Designing an antibody against a Sphingomonas PqqD family protein

The target is a PqqD family protein from an unclassified Sphingomonas, and the sequence shown may be just one domain of it. The site lies mainly on strands rich in hydrophobic and aromatic side chains, with acidic loops alongside.

Target sequence: MDIAPDAIIVRTSEALATEVDGEVVLIRIEDGVYFGLDQIGTEIWRRLAAPKQVSVLFEELREHFEGDSGRIEQETLAFLAELAENRLVLPA

Starting antibody Fv: VH: EVQLVESGGGLVQPGGSLRLSCAASGFTSRLPVIHWVRQAPGKGLEWVAYIFSPLDFTDYADSVKGRFTISADTSKNTAYLQMNSLRAEDTAVYYCARLDPSLRHHDFDERFYWGQGTLVTVSS VL: DIQMTQSPSSLSASVGDRVTITCRASQDIYNRLAWYQQKPGKAPKLLIYSASSLQSGVPSRFSGSGSGTDFTLTISSLQPEDFATYYCQQSYQLRWTFGQGTKVEIK

Folding the sequences together gives this model.
């Protein structure tokens, strides 16, 4: 999955999500596939509560996490690609 | 120490009802997904139902749909299986089980927990 | 529902033998496959999760491999305590399904 920095990403309406002990858990409704997100994935998911441009997401995560900004962007893109592959996020 | 303990099994006549309980202890987190799985004497494992307790979302095997109801009391860390209109083919050891999911950087120690099982016998 | 076809249904082996059990899923389940050992009168015991990850406390003679639809459990050198029934299980969907089981017996 190739996700451009100017792309706008939204959560699917076809998943149930909640937080358990500070981490997001999800069920994809159509087939009952269950997902758990780690701490970083949870933070990304929280910031997708409304449609979000990928470049804006990078900025927010850079302000939230300490670390190399290039690595943060790379890990975020990999995670967004994984979510898109699993039909948990969509282009707006 | 992490434990799941089933109770409520016993002997019941066809058409009768039983309520099974699955009490969890020693977990540091809530049990977001709880399953019931059964095993008839000399047979393999058959999934029965799950509940995603935070949102009260449930699903059932076709063999029990309409007769069994899974529920959870999160304040007691306990799940239940209400079994109505019992049939001879429902005779089995009933286990509760917990699954923790895995997506990206997710690897939990002890991802599948099982109880010891409780025997349900449906017989005239 | 995802069907899990396990083979063989039984096998006889001697202590020290290498044992291989296979499991096939009716659709792609990625690596969401677990292997269990069960002895009479006991609950299933998890051996392998995520297709190839060894559960804590399980001896290293047990290994799992495969992804997608075809999976294998291997016992590299069978021990007396390994005579049991083995099940595969998909956990990709919460509607869990299990293989029929493989009984491993003393030859």
């Amino acid at each position: 999955m190739d996700i451009a920095p100017d792309a706008i990403i939204v959560r699917t309406s076809e998943a149930l999500a909640t937080e358990v002990d500070g981490e997001v858990v999800l069920i994809r409704i159509e087939d009952g596939v269950y997902f758990g997100l780690d701490q970083i994935g949870t933070e990304i998911w929280r910031r997708l509560a409304a449609p979000k441009q990928v470049s804006v997401l990078f900025e927010e995560l850079r302000e939230h996490f300490e670390g190399d900004s290039g690595r943060i962007e790379q890990e975020t893109l990999a995670f967004l690609a994984e979510l898109a592959e699993n039909r948990l996020v969509l282009p707006a | 120490e992490v434990q799941l303990v089933e109770s409520g099994g016993g002997l019941v006549q066809p058409g009768g009802s039983l309520r099974l309980s699955c009490a969890a202890s020693g977990f540091t987190s809530r049990l977001p997904v709880i399953h019931w799985v059964r095993q008839a004497p000399g047979k393999g494992l058959e999934w029965v139902a799950y509940i995603f307790s935070p949102l009260d979302f449930t699903d059932y095997a076709d063999s029990v749909k309409g007769r069994f109801t899974i529920s959870a009391d999160t304040s007691k860390n306990t799940a239940y299986l209400q079994m109505n209109s019992l049939r001879a083919e429902d005779t089995a050891v009933y286990y509760c089980a917990r699954l923790d999911p895995s997506l990206r950087h997710h690897d939990f120690d002890e991802r599948f927990y099982w109880g010891q099982g409780t025997l349900v016998t449906v017989s005239s | 529902d995802i069907q899990m076809t396990q083979s063989p249904s039984s096998l006889s082996a001697s202590v020290g033998d290498r044992v291989t059990i296979t499991c096939r899923a009716s659709q792609d389940i990625y690596n969401r496959l677990a292997w269990y050992q069960q002895k009479p009168g006991k609950a299933p015991k998890l051996l392998i999760y995520s297709a190839s990850s060894l559960q804590s406390g399980v001896p290293s003679r047990f290994s799992g491999s495969g992804s997608g639809t075809d999976f294998t459990l291997t016992i590299s050198s069978l021990q007396p305590e390994d005579f049991a029934t083995y099940y595969c299980q998909q956990s990709y969907q919460l509607r869990w399904t299990f293989g029929q089981g493989t009984k491993v017996e003393i030859k």

Every structure and outcome here is a computational prediction, and none comes from an assay. Antibody residues carry HC for the heavy chain or LC for the light chain, and residues without a prefix are the target's. Numbering runs sequentially along each chain.

At the start, CDR-H2 covers L16, T18, V25 and I27, CDR-H3 reaches Y34, F35 and L37, and CDR-L3 lies along D31 to Y34. Each mutant is made from, and compared with, the best design so far, called the template.

Problem: What does LC L94→I do in CDR-L3?

Solution: The mutant is less likely to bind, by the model, and the template stays. Like leucine, isoleucine touches I27 and Y34 and allows a backbone hydrogen bond with G32. It also leans on G32, and LC Q93 gains a bond to the D31 backbone. These contacts do not explain the decline, though branching close to the backbone may fit less comfortably here.

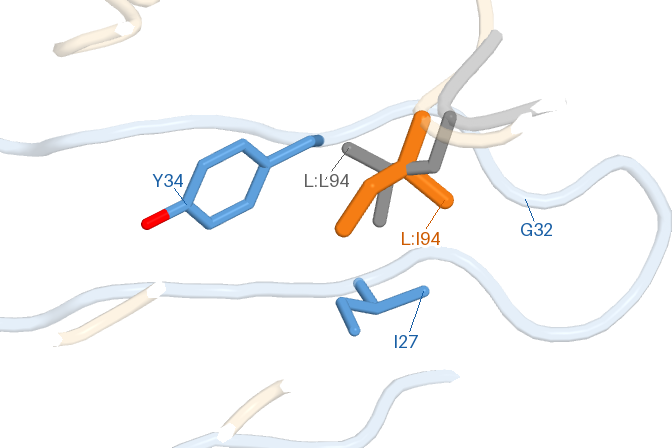
LC L94→I beside I27, G32 and Y34, with the old side chain gray, the new one orange and target residues blue. Throughout, dashed lines are the polar contacts of just the one model drawn; the text follows the consensus of the predictions, so the two can differ.

Problem: How does HC P32→W in CDR-H1 fare together with LC Q93→R in CDR-L3?

Solution: The model rates binding less likely, so neither is kept. The proline grazes V20 and Y34, whereas tryptophan finds no lasting partner. Arginine rests against D31 as glutamine does, without a salt bridge. The antibody shifts, bringing HC L31 onto V20 and V25 but taking CDR-H2 contacts away from L16 and T18. Either change could be responsible.

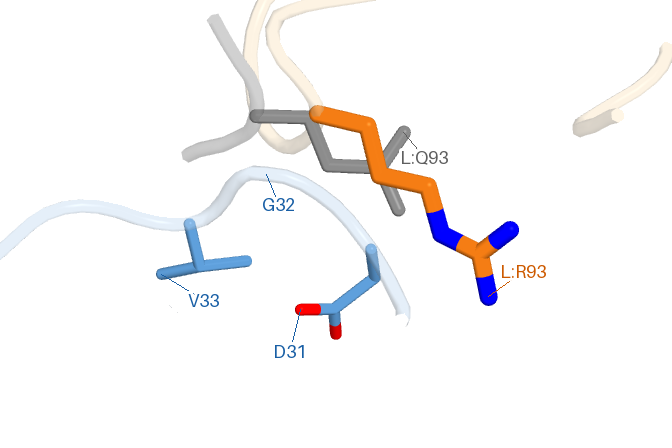
LC Q93→R near D31, G32 and V33.

Problem: What follows from HC D100→M in CDR-H3?

Solution: The predicted chance of binding is about the same, and the template stands. Aspartate only brushes Y34, and methionine makes no consistent contact, while HC H105 settles against D38. This position seems to contribute little in this pose.

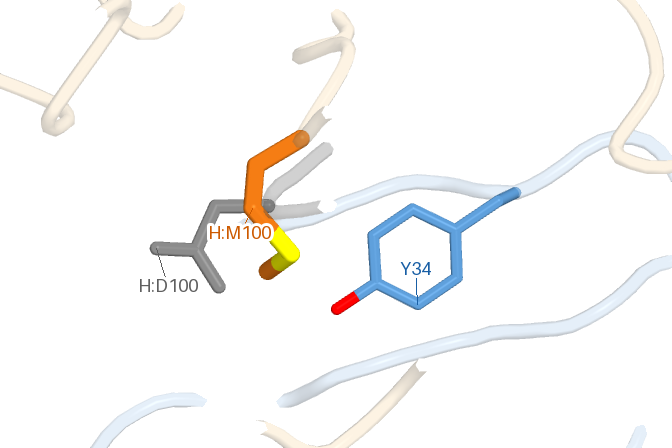
HC D100→M with target Y34.

Problem: What if CDR-H3 takes both HC L99→M and HC F108→G?

Solution: By the model, this mutant is about as likely to bind, and it is set aside. Flexible methionine lies against Y34, which leucine hardly reaches. Glycine gives up the phenylalanine's faint touch on E23. Both changes may be minor, or a small gain may offset a small loss.

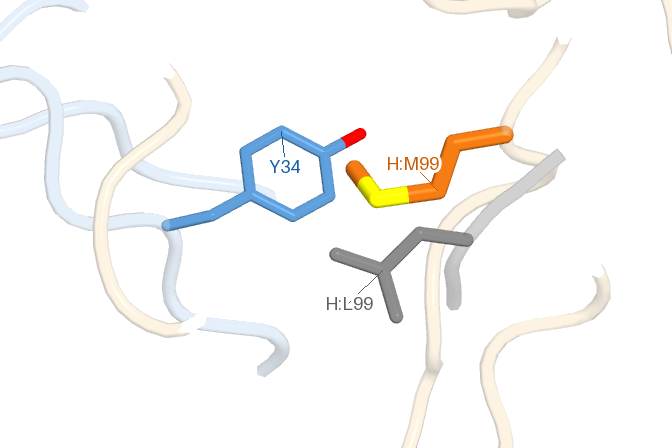
HC L99→M next to Y34.

Problem: How do HC P101→L and HC H105→G act in CDR-H3?

Solution: The pair is more likely to bind, by the model, and becomes the template. Leucine takes over the proline's contact with Y34, and glycine, like histidine, only skims D38. The larger difference is a shift in pose. HC R30 forms a salt bridge with D21 and HC L31 meets V20 and V25, while HC V33 leaves Y34, HC F52 leaves V25 and HC P54 leaves T18. Removing a proline and adding a glycine may free the loop to settle differently, but neither change can be credited alone.

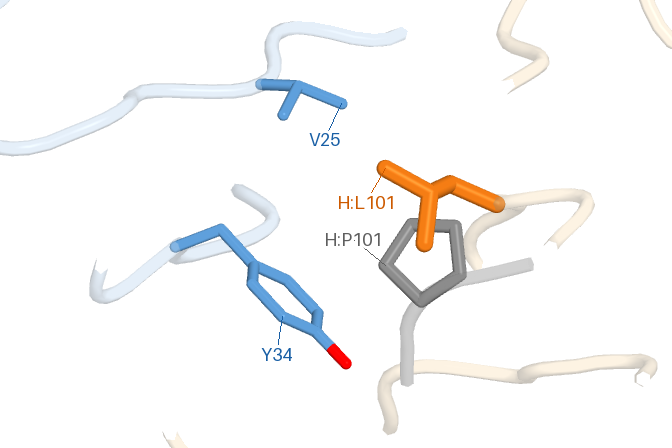
HC P101→L with V25 and Y34, the old binder laid onto the new pose.

Problem: What happens with LC Q93→S?

Solution: Binding becomes more likely in the model, and the serine is carried forward. Glutamine simply rests on D31, whereas serine hydrogen-bonds to its backbone. Elsewhere, HC F108 gains contact with V25. A short side chain with a hydroxyl appears well suited to reaching the main chain of this target loop.

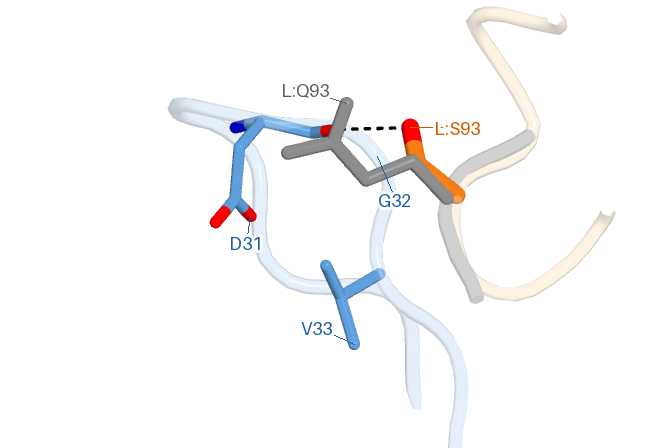
LC Q93→S beside D31, G32 and V33.

Problem: What comes of combining HC G105→R with LC S93→H?

Solution: The model finds this mutant far less likely to bind, and it is dropped. Arginine stays at the fringe of D38, much as glycine does. Histidine lies against D31 and V33 but lacks the serine's hydrogen bond. HC F108 also loses V25 and G36, and HC E110 loses Y34, although HC F52 picks up V25 and HC L99 picks up Y34. The missing bond and a disturbed CDR-H3 may both matter.

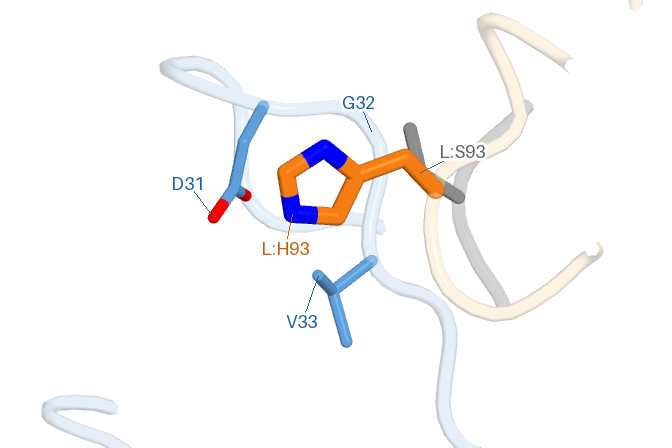
LC S93→H alongside D31, G32 and V33.

Problem: Where do HC F108→D and LC Y92→L leave the design?

Solution: It is less likely to bind, by the model, so the template holds. The phenylalanine by now spreads over V25, Y34, F35 and G36, and aspartate abandons that patch. Leucine preserves the tyrosine's contact with V33, but LC S91 loses its backbone bond to Y34 and HC L103 leaves G36. A small charged group is a poor substitute for a ring on a largely nonpolar surface, making it the likelier cause, though it is not tested alone.

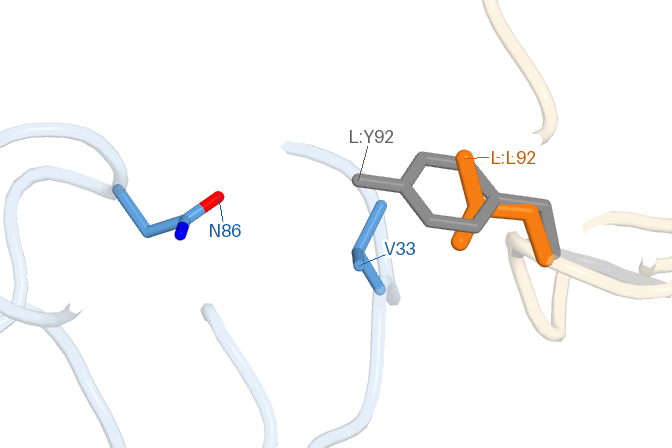
LC Y92→L with V33 and N86.

Problem: What is the effect of HC R30→T in CDR-H1 plus HC L55→F in CDR-H2?

Solution: Predicted binding is far less likely, and both are discarded. Threonine, short and uncharged, keeps neither the arginine's salt bridge with D21 nor its contact with V20. Phenylalanine covers the same L16, A17 and T18 as leucine, yet HC F57 slips off I27 and HC L31 off V25. Losing the charge pair is a plausible cost, and the bulkier ring may also unsettle its neighbors.

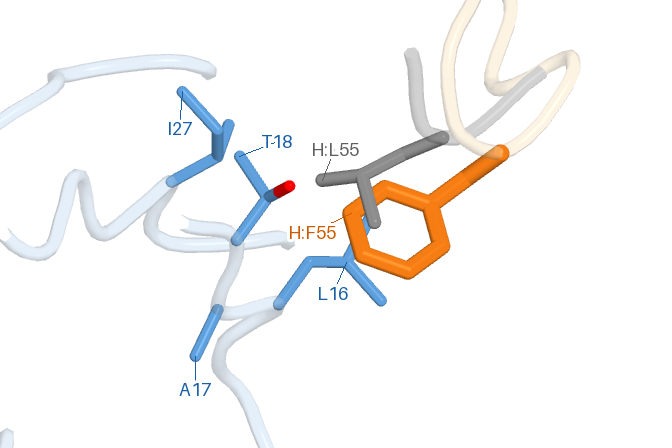
HC L55→F with L16, A17, T18 and I27.

Problem: What does LC S93→A do?

Solution: Alanine leaves the design less likely to bind, by the model, so serine stays. The methyl group touches V33, but the hydrogen bond to the D31 backbone is gone. Because the two residues differ only by a hydroxyl, this suggests that serine's value lies in its bond and that smallness alone is not enough.

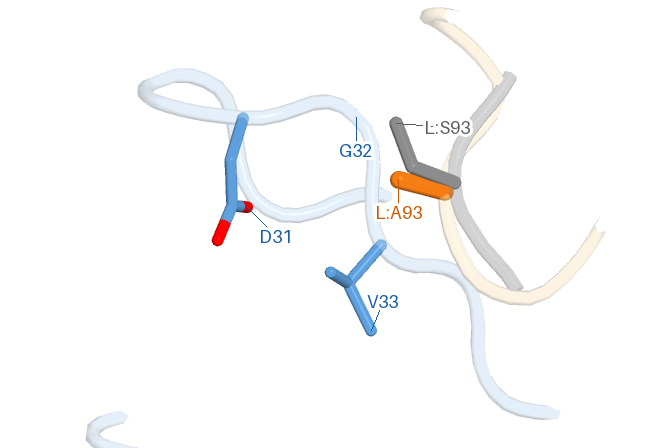
LC S93→A near D31, G32 and V33.

Problem: How does the design respond to HC L31→Y with LC L94→I?

Solution: The model makes it far less likely to bind, and the template is unchanged. HC L31 nestles against V20 and V25, while tyrosine merely grazes V20. The isoleucine retains I27 and the G32 bond but loses Y34. HC R30, HC L55 and HC F57 each shed contact, even as HC H106 gains a hydrogen bond to D38. The isoleucine is unfavorable alone in the starting design, and the large tyrosine may add to the cost.

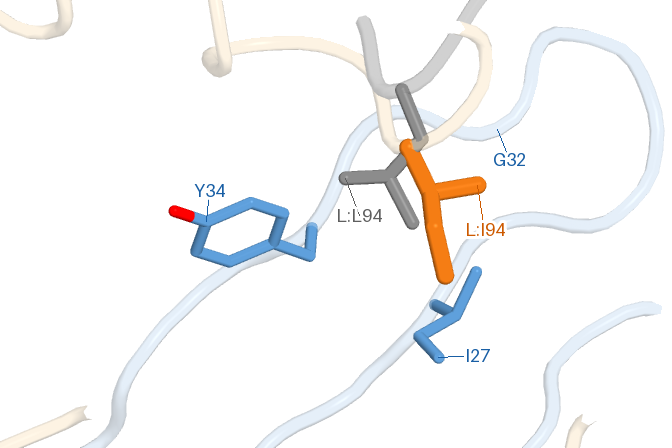
LC L94→I with I27, G32 and Y34.

Problem: What about HC F108→T together with LC R32→G in CDR-L1?

Solution: This pair lowers the modelled likelihood of binding and is not kept. Threonine fails to hold the phenylalanine's patch of V25, Y34, F35 and G36. Glycine removes the arginine's hydrogen bond and contact with Y34, and HC E110 leaves Y34 too. Uncovering that area is a reasonable explanation, but the share of each change is unknown.

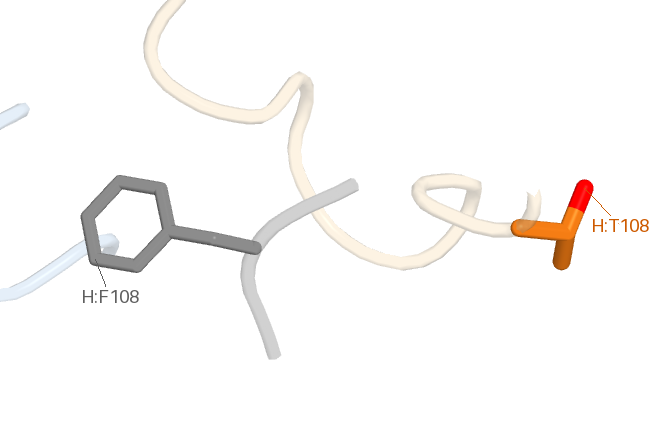
HC F108→T, the old binder laid onto the new pose, with no target residue close enough to draw.

Problem: What results from HC L31→I and LC L94→D?

Solution: By the model, the mutant is far less likely to bind, and it is rejected. The antibody cannot be placed reliably, so there are no new contacts to read. In the template, HC L31 meets V20 and V25, and LC L94 meets I27 and Y34. Putting a negative charge against the latter pair could be costly, though the isoleucine may also contribute.

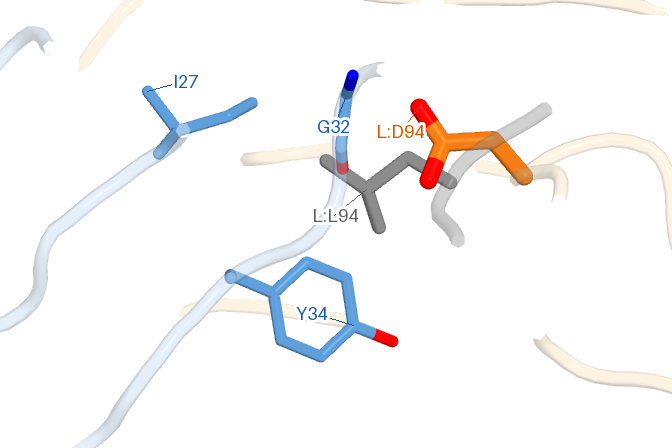
LC L94→D with I27, G32 and Y34.

Problem: How do LC R32→W and LC L94→M fare together?

Solution: Binding is again far less likely in the model, leaving the template in place. Tryptophan does not take up the arginine's interactions with Y34. Methionine keeps Y34 and the backbone bond with G32 but lets go of I27. HC L103 loses G36 and HC E110 loses Y34. Bulk in CDR-L1, a looser fit in CDR-L3, or both may be at work.

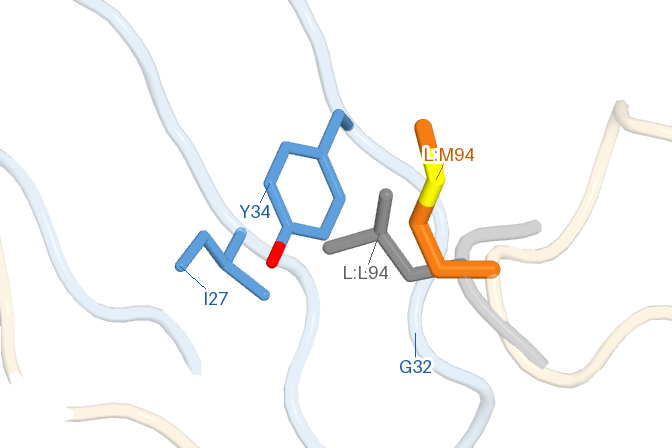
LC L94→M beside I27, G32 and Y34.

Problem: What happens when HC H106→G in CDR-H3 joins LC R32→K?

Solution: The mutant is more likely to bind, by the model, and becomes the template. The histidine only brushes G36, D38 and E82. With glycine there, the backbones of both HC G105 and HC G106 hydrogen-bond to E23, perhaps because the loop can turn more freely. Lysine loses the arginine's hold on Y34, so that interaction appears dispensable here. The new bonds offer the clearer explanation, although the changes are not tested separately.

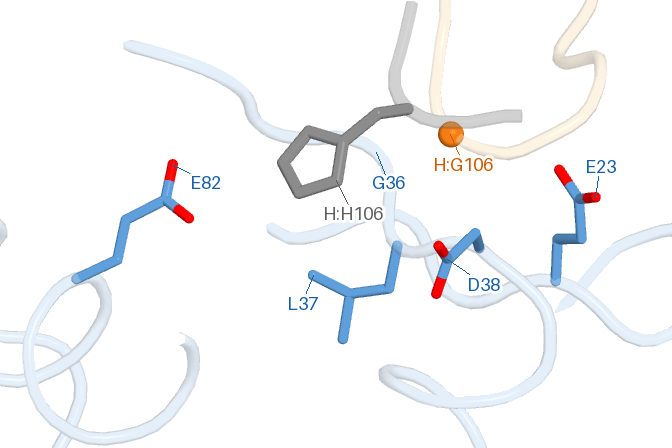
HC H106→G with E23, G36, L37, D38 and E82.

Problem: What does LC S93→R do?

Solution: The model judges it less likely to bind, and serine is retained. Arginine lies against D31 without a salt bridge and forfeits the backbone hydrogen bond, while LC R95 loses its own contact with D31. An opposite charge nearby does not seem to replace a well-placed hydroxyl.

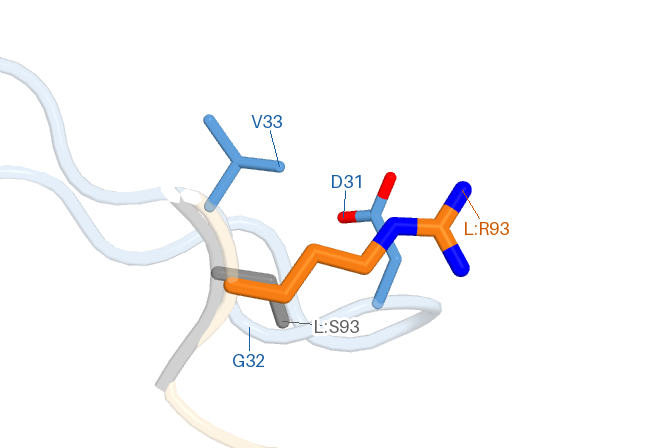
LC S93→R next to D31, G32 and V33.

The best design overall carries HC P101→L, HC H105→G, HC H106→G, LC R32→K and LC Q93→S. By the model, it is far more likely to bind than the starting antibody, and its interface is predicted with confidence.

Final sequence: VH: EVQLVESGGGLVQPGGSLRLSCAASGFTSRLPVIHWVRQAPGKGLEWVAYIFSPLDFTDYADSVKGRFTISADTSKNTAYLQMNSLRAEDTAVYYCARLDLSLRGGDFDERFYWGQGTLVTVSS VL: DIQMTQSPSSLSASVGDRVTITCRASQDIYNKLAWYQQKPGKAPKLLIYSASSLQSGVPSRFSGSGSGTDFTLTISSLQPEDFATYYCQQSYSLRWTFGQGTKVEIK

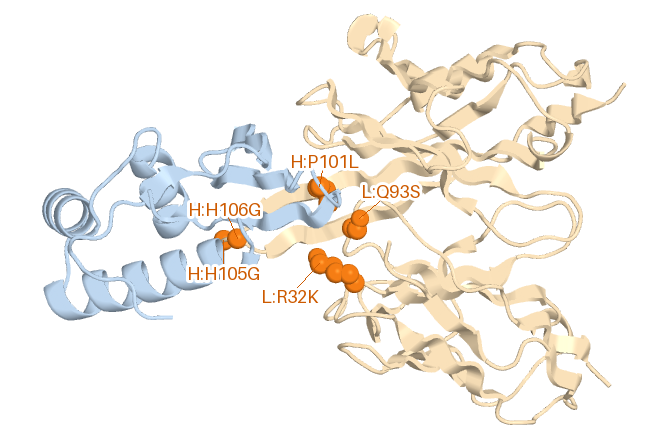
The whole final complex, with the target pale blue, the binder pale orange and side chains that differ from the start as orange spheres.

The predictions favor hydrophobic cover over the target's strands. HC F52, HC L55 and HC F57 together span L16 to T18, I27 and I29, and HC L31 meets V20. Around Y34 sit HC L101, LC L94 and the ring of HC F108, which also reaches V25, F35 and G36. HC E110 and the backbone of LC S91 add hydrogen bonds to Y34.

At the acidic edges, the predictions favor precisely placed polar groups: HC R30 for a salt bridge with D21, the glycine backbones of HC G105 and HC G106 for E23, and the hydroxyl of LC S93 for the D31 backbone. The main chain of LC L94 pairs with G32.

They disfavor replacing LC L94, even with isoleucine, and replacing LC S93 with a side chain that loses its hydrogen bond. With less certainty, since these changes come in pairs, they also argue against shortening HC R30, putting small polar residues at HC F108 once it covers its patch, and adding aromatic bulk at HC L31, HC L55 or LC position 32.